Substitutions in a minibinder against an anti-sigma factor antagonist

The target is an anti-sigma factor antagonist from the PVC group.

Target sequence: MELNCTRKDNVGIVALHGALTAATVDAFREQLRSWQEAESDVLNYVVDMGDVDFMDSAGLGALIATLKRITERGGDLKIAGLQKKPRMVFEITRAYKVFEIYDSVDEAVRSYSD

Starting binder sequence: SNEADEKFAKKLNKIFIELKKEDEDDDDEDEEGGYSPKEKKLMKKLYSKVKKLVKQYPQFKEIFGFAEEEEQ

Co-folded model of the target and the binder:
């Protein structure tokens, strides 16, 4: 799994590539933590899942834990670009009640403007 | 606890694998306007399994958006 973090309009965009699973969540957490330390003034995030084709329970748990940590610091985390299978996971677990989900990264980023 | 978290995750993953397996074994049409009737039926079945699992591990109710379902 590759993780690419960028900054747009004071929003941290976390682009995930590949599967978000028990095998990859440690890399996700470590890379995001490192980026957040370097960009410590960024409070609001978008996780771009447009290139994520599968997610297991560890992956979902990592997203929820990340949301909790970010909101504890006064920020927020939104999801963009869910593919069909990860979207089904959100549906059967009711995770859509926990996360704000957008069709595109641009829509999610704009949501922080208002 | 750590052991309960691992048990929950393993059981939830079996449900997710069932979702993946059924979808791969399915000769669905394209995703036009959402999920097919077969996909909706599978999701309803798996949602019921997740709900029962979360009921067995109540510490995950608030984490997975089930805190509001107390009458089913």
């Amino acid at each position: 799994m590759e993780l690419n973090c960028t900054r747009k309009d004071n929003v941290g965009i976390v682009a995930l590539h590949g599967a978000l699973t028990a095998a990859t969540v440690d890399a996700f957490r470590e890379q995001l933590r490192s980026w957040q330390e370097a960009e410590s003034d960024v409070l609001n995030y978008v996780v771009d899942m447009g290139d994520v084709d599968f997610m297991d329970s560890a992956g979902l748990g990592a997203l929820i834990a990340t949301l909790k940590r970010i909101t504890e610091r006064g920020g927020d985390l939104k999801i963009a670009g869910l593919q069909k299978k990860p979207r089904m996971v959100f549906e059967i677990t009711r995770a859509y009640k926990v996360f704000e989900i957008y069709d595109s990264v641009d829509e999610a980023v704009r949501s922080y403007s208002d | 606890s750590n052991e309960a978290d691992e048990k929950f995750a393993k059981k939830l993953n079996k449900i997710f694998i069932e979702l993946k397996k059924e979808d791969e074994d399915d000769d669905d049409e394209d995703e036009e306007g959402g999920y097919s009737p077969k996909e909706k039926k599978l999701m309803k079945k798996l949602y019921s399994k997740v709900k029962k699992l979360v009921k067995q591990y109540p510490q995950f109710k608030e984490i997975f958006g089930f805190a509001e379902e107390e009458e089913q």

Every structure here is computed, and each verdict on binding comes from a prediction about the interface, not from a measurement.

What does L12G/F64A do to the starting binder, which serves as the template until a variant betters it?

Prediction: The pair is deleterious. In the template, L12 in helix 1 rests on target S57, and the loop residue F64 lies against target L60 and I64. The variant cannot be placed reliably on the target. Both substitutions remove hydrophobic surface, and glycine can weaken a helix, so either could be responsible.

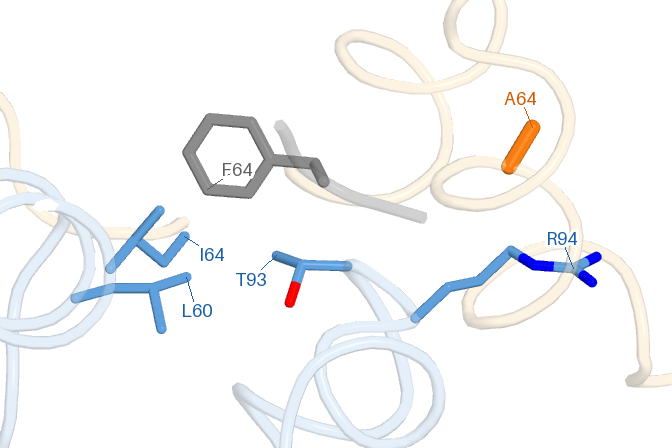
F64A near target L60, I64 and T93, with the variant laid onto the earlier design's pose, the old side chain gray, the new one orange and target residues blue. In every panel, a dashed line is a polar contact in that particular model; the text counts only contacts that most of the models share.

How does Y35E/F66Y compare with the template?

Prediction: It is deleterious, and its binding mode is uncertain. Both positions lie in binder loops. Y35 touches target K84 and M88 and hydrogen-bonds to R87, while F66 covers target T93 and R94. Losing a ring at 35 or adding a hydroxyl at 66 could each disturb this packing.

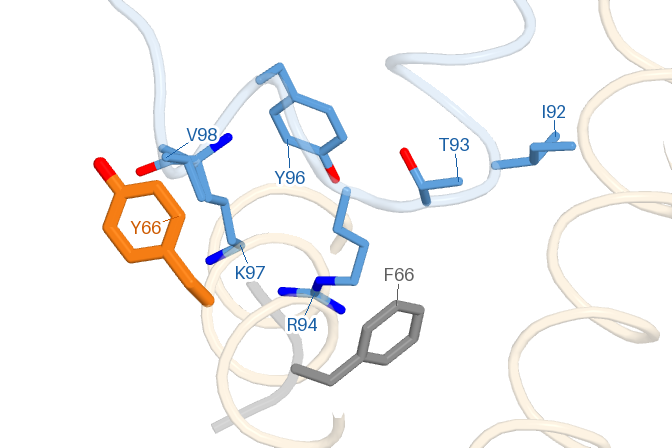
F66Y near target T93 and R94, with the variant laid onto the earlier design's pose.

What is the effect of L46R?

Prediction: This substitution is deleterious. L46, in binder helix 2, sits against target I92, and with arginine no dependable pose emerges. A charged group is probably a poor partner for that hydrophobic side chain.

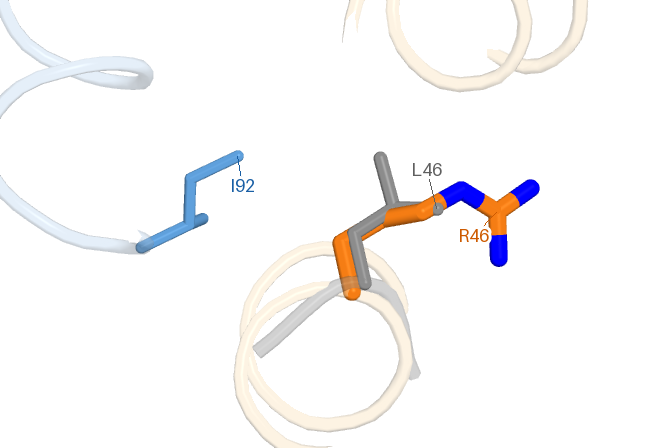
L46R beside target I92.

How does L19I/M43K fare?

Prediction: The variant is beneficial and becomes the template. In helix 1, L19 touches only target M88, whereas I19 also reaches K85 and V89. In helix 2, K43 keeps methionine's contacts with target M88 and E91, gives up I92, and forms a salt bridge to E91. Binder E39 loses touch with M88. Broader packing and the new charge pair may both contribute.

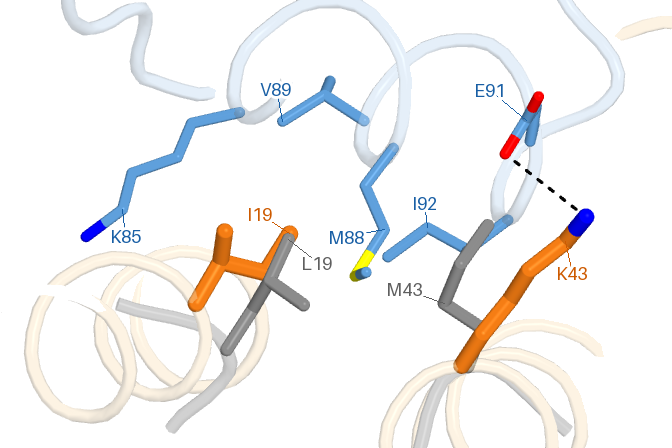
L19I/M43K with target K85, M88, V89, E91 and I92.

What follows from F16Y/Y35W?

Prediction: The effect is strongly deleterious, leaving no trustworthy pose. F16, in helix 1, is surrounded by target D56, S57, L60, V89, I92 and T93, a largely nonpolar site where a hydroxyl may be hard to accommodate. In this template Y35 hydrogen-bonds to target E91, which the bulkier tryptophan may be unable to do.

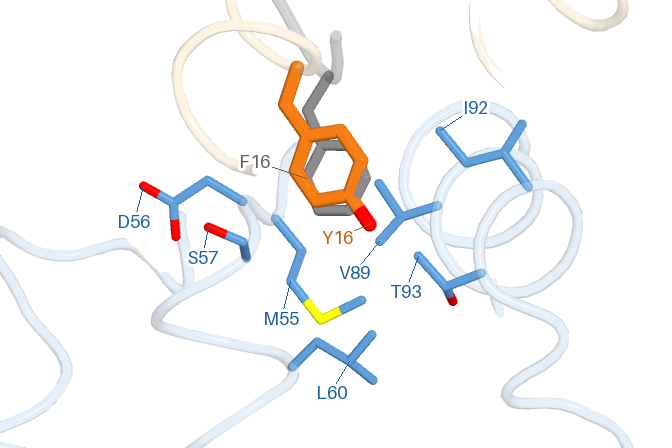
F16Y among target D56, S57, L60, V89, I92 and T93.

What happens with E22D/G65S?

Prediction: Together these loop substitutions are deleterious. Neither glutamate nor aspartate at 22 makes lasting contact with the target. G65 forms a backbone hydrogen bond to target R94, whereas S65 only grazes R94, K97 and V98. The loop may need glycine's conformational freedom, though G65S is not tested alone.

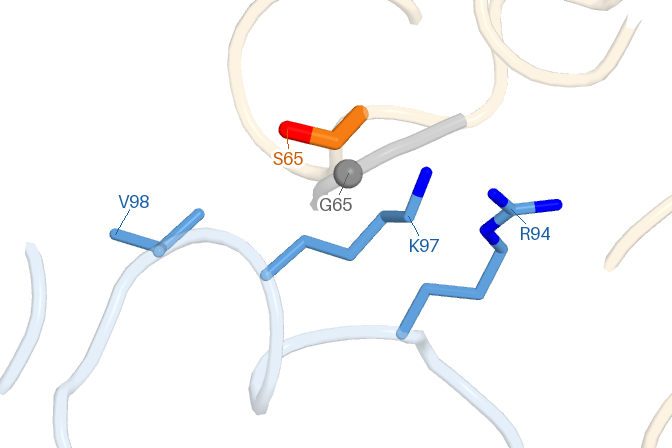
G65S near target R94, K97 and V98.

How does the binder respond to L12I/I19L/F64Y/E70I?

Prediction: The combination is deleterious. I12 merely brushes target S57, where leucine makes steady contact. L19 retains target M88 but loses K85 and V89. Y64 keeps target L60 and exchanges I64 for T93, while position 70, in the tail, has no steady contact either way. Thinner packing along helix 1 is a plausible cause, but the substitutions cannot be separated.

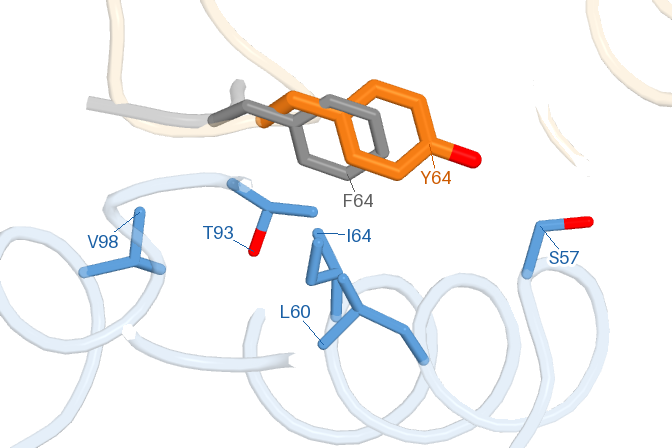
F64Y with target L60, I64 and T93.

What does F64M do?

Prediction: It is neutral, so the template keeps F64. Methionine preserves the contacts with target L60 and I64 and adds T93. Elsewhere, binder L42 gains target M88 and binder D23 loses K85. An aromatic ring appears unnecessary at 64.

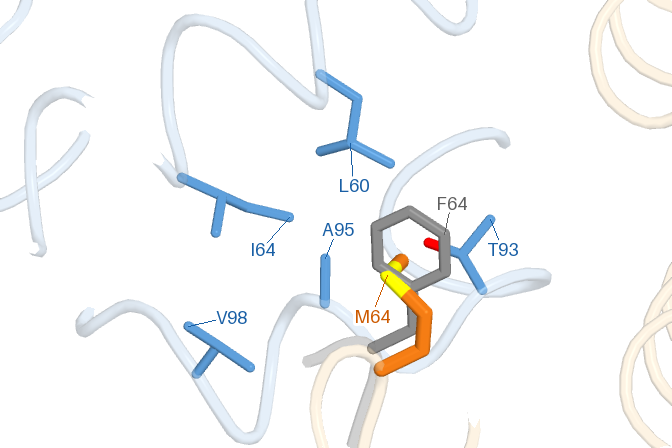
M64 in place of F64, near target L60, I64 and T93.

What about F64L?

Prediction: Leucine is beneficial and is carried forward. It leaves target L60 and I64 and settles against T93. The neighboring binder G65 gains a backbone-to-backbone hydrogen bond with T93, and binder L42 picks up target M88. Since methionine also reaches T93 without benefit, the gain may come from how leucine seats the loop backbone.

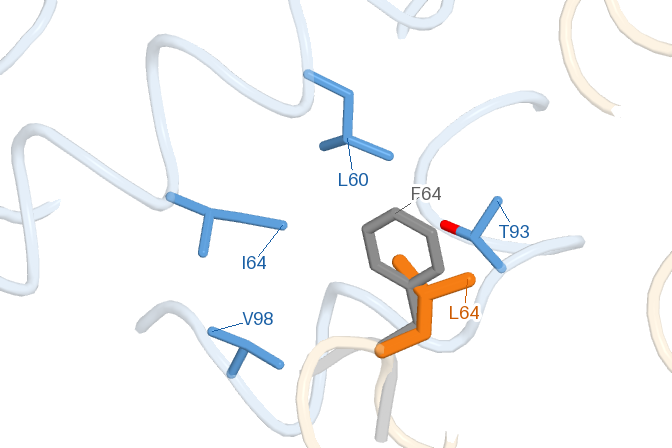
F64L with target L60, I64, T93 and V98.

What is the outcome of A9W/F16L/S36T/I63V?

Prediction: This set is beneficial and gives the next template. W9, in helix 1, keeps the backbone hydrogen bond to target S57 and adds packing against S57 and G61, where the absence of a side chain may leave room for a broad ring. L16 holds target D56, S57, V89 and I92 but no longer reaches L60 or T93. In the loops, V63 still touches target I64, and position 36 still has no steady contact.

Binder D23 also gains a salt bridge to target K85 and binder E39 packs against K84, while binder L42 loses M88. No single substitution can be given the credit.

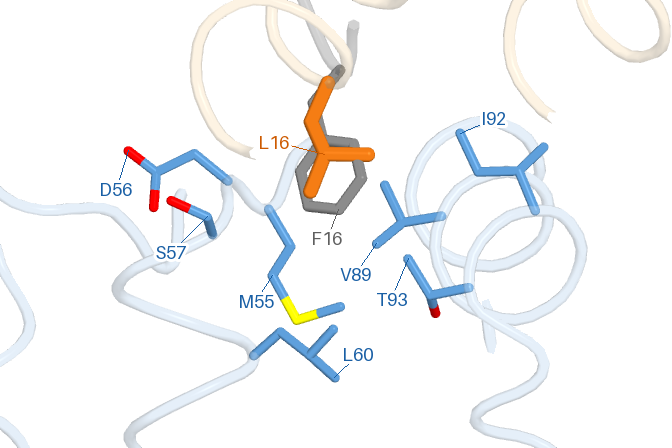
F16L among target D56, S57, L60, V89, I92 and T93.

How does E39Q/Y47E compare?

Prediction: The pair is neutral and is not kept. Both positions are in helix 2. Q39 forfeits the salt bridge to target K84 and only skims K84 and M88. E47 keeps tyrosine's contact with target I92 but not R94, and binder G65 loses its hydrogen bond to R94. These interactions seem dispensable here.

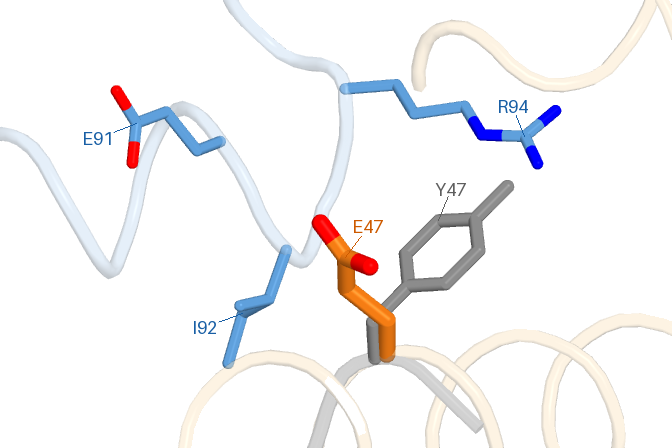
Y47E near target E91, I92 and R94.

What is the effect of L16Y?

Prediction: The substitution is strongly deleterious. Y16 still touches target D56, V89 and I92 but loses S57, and binder I19 loses target V89. A new hydrogen bond from binder Y47 to target R94 does not compensate. Phenylalanine and leucine are both accommodated at 16, so the likely problem is the hydroxyl's added length and polarity.

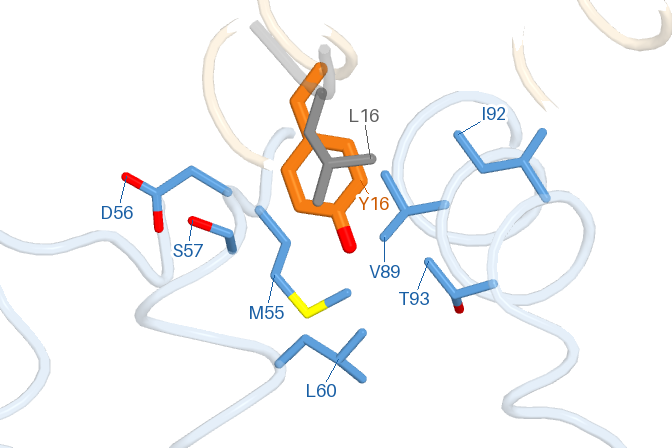
L16Y among target D56, S57, V89 and I92.

What results from Y35M/F66L?

Prediction: This variant is strongly deleterious, with no reliable placement on the target. In the template, Y35 lies against target K84, M88 and E91 and hydrogen-bonds to E91 and the M88 backbone, while F66 covers target T93 and R94. Both replacements are hydrophobic, which suggests that ring shape or the tyrosine hydroxyl matters in at least one of these loops.

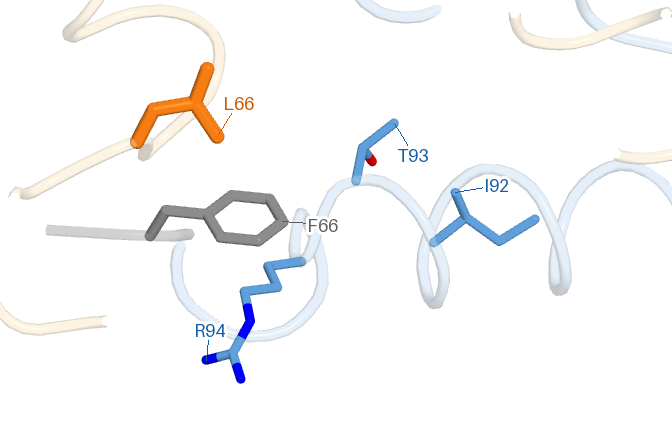
F66L near target I92, T93 and R94.

What does Y47E do on its own?

Prediction: It is neutral, and Y47 stays. Glutamate again keeps target I92 and loses R94, and the hydrogen bond from binder G65 to R94 again disappears. Despite the opposite charges, no salt bridge to R94 forms. Taken with E39Q/Y47E, this implies that E39Q also has little effect.

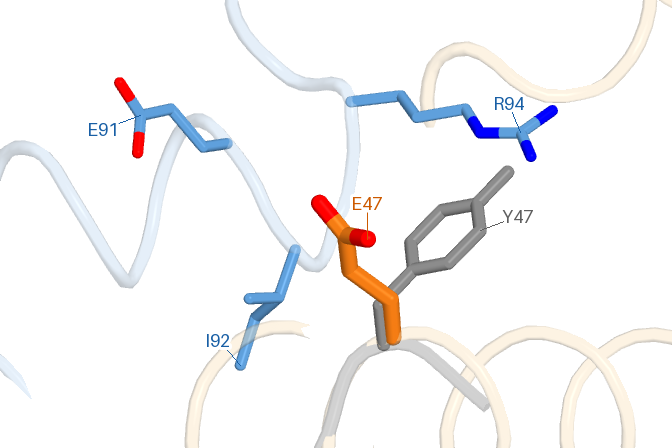
Y47E with target E91, I92 and R94.

How does E22M/E39Q fare?

Prediction: The pair is beneficial, and both substitutions join the template. Where E22 has no steady contact, M22 lies against target K84, K85 and M88 and makes a backbone hydrogen bond to K85. Q39 replaces the salt bridge to K84 with a hydrogen bond. Binder I17 gains target F54, and binder E24 packs against K85 while binder D23 loses its salt bridge there.

Since E39Q looks neutral in the previous template, M22 is the likelier source of the gain. Its nonpolar chain suits target M88 and the hydrocarbon stems of the lysines.

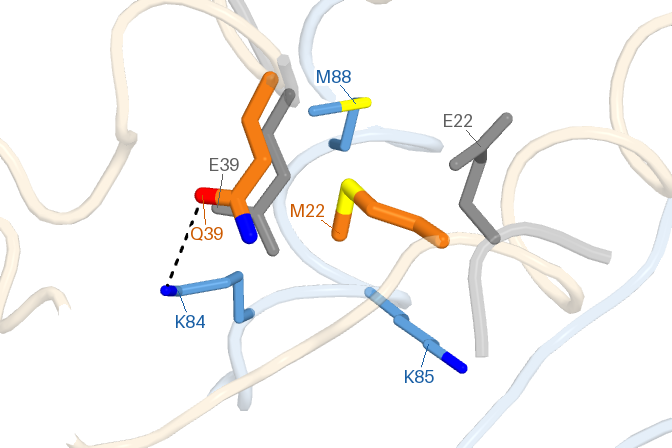
E22M/E39Q with target K84, K85 and M88.

What happens with A4S/I17M?

Prediction: The effect is neutral, and the template is unchanged. Both positions are in helix 1. Residue 4 makes no lasting target contact in either form, and M17 meets target F54 as isoleucine does. Either hydrophobic side chain appears adequate there.

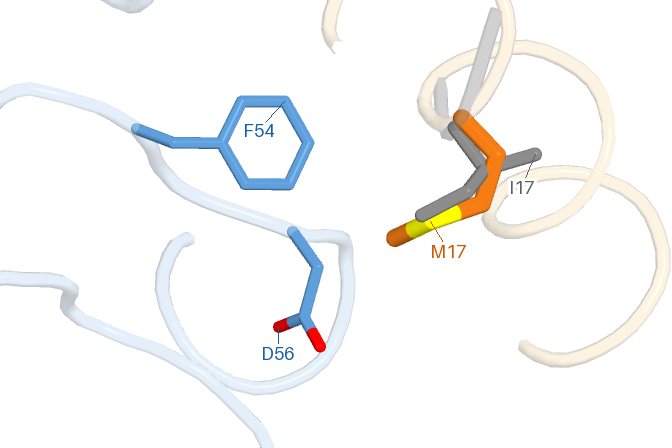
I17M beside target F54 and D56.

What follows from M22D/Y35K?

Prediction: The variant is deleterious. D22 keeps only a faint touch on target K85, and K35 holds none of tyrosine's contacts with target K84, M88 and E91. Binder E24 also loses K85, and binder Q39 loses its hydrogen bond to K84. Although the new charges could in principle pair with this surface, they seem a poor exchange for close packing.

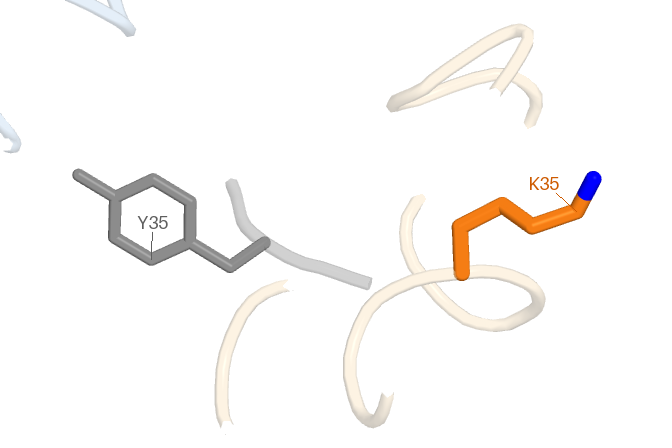
Y35K, with the old binder laid onto the new pose and no target residue close enough to be drawn.

What is the outcome of Y47E/E68D?

Prediction: It is neutral, so neither substitution is adopted. E47 once more retains target I92 and loses R94, along with the bond from binder G65 to R94. In the tail, E68 has no steady contact in this template, while D68 forms a salt bridge to target K97. Such an exposed charge pair may be worth little.

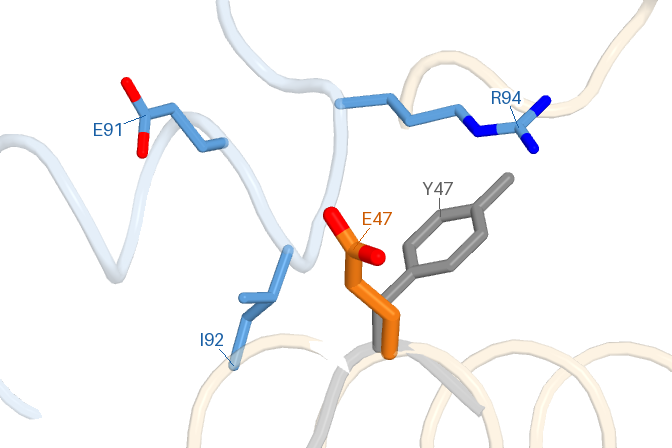
Y47E beside target I92 and R94.

How does the binder respond to L12F/L16R/E24H/Y35P?

Prediction: The combination is strongly deleterious, and no credible pose is found. F12 adds bulk beside target S57, and R16 brings a charge to the site lined by target V89 and I92. H24 replaces a loop glutamate lying against target K84 and K85, and P35 removes the ring and hydroxyl that engage target E91. Any of these could contribute.

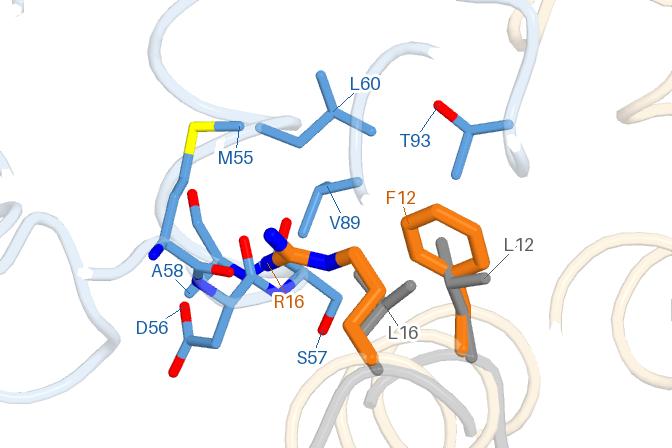
L16R and L12F near target D56, S57, L60 and V89, with the variant laid onto the earlier design's pose.

The best design overall is the template reached with E22M/E39Q. It carries A9W/F16L/L19I/E22M/S36T/E39Q/M43K/I63V/F64L, has a confidently modelled interface, and is predicted to bind far better than the starting binder.

Final binder sequence: SNEADEKFWKKLNKILIEIKKMDEDDDDEDEEGGYTPKQKKLKKKLYSKVKKLVKQYPQFKEVLGFAEEEEQ

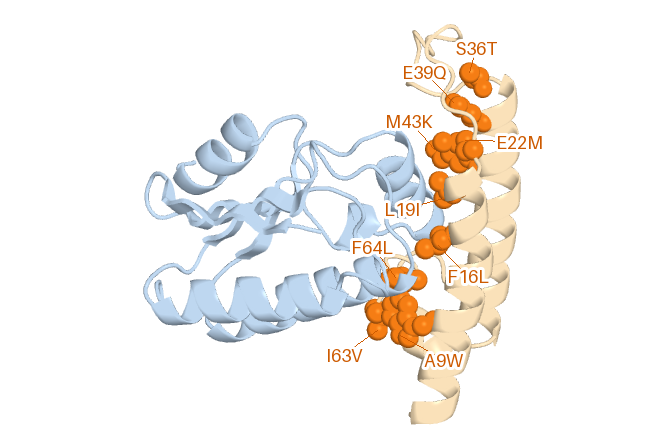
The whole final complex, with the target pale blue, the binder pale orange and side chains that differ from the start shown as orange spheres.

For this target, the predictions favor nonpolar side chains over M88, V89 and I92, supplied by binder L16, I19, M22, L46 and V50. Tyrosine at 16 and arginine at 46 are each deleterious alone and are best avoided. Around target S57 and G61, the favored design uses binder W9, L12 and a hydrogen-bonding N13.

Along target K84, K85 and E91, the predictions favor packing combined with polar bonds, through binder M22, Y35 and K43. Every variant that replaces Y35 is deleterious, although each carries other substitutions too. At target T93 and R94, they favor leucine at binder position 64, followed by the original G65 and F66. Positions 4, 17, 39, 47 and 68 tolerate the replacements tried, and an added salt bridge is not by itself a sign of better predicted binding.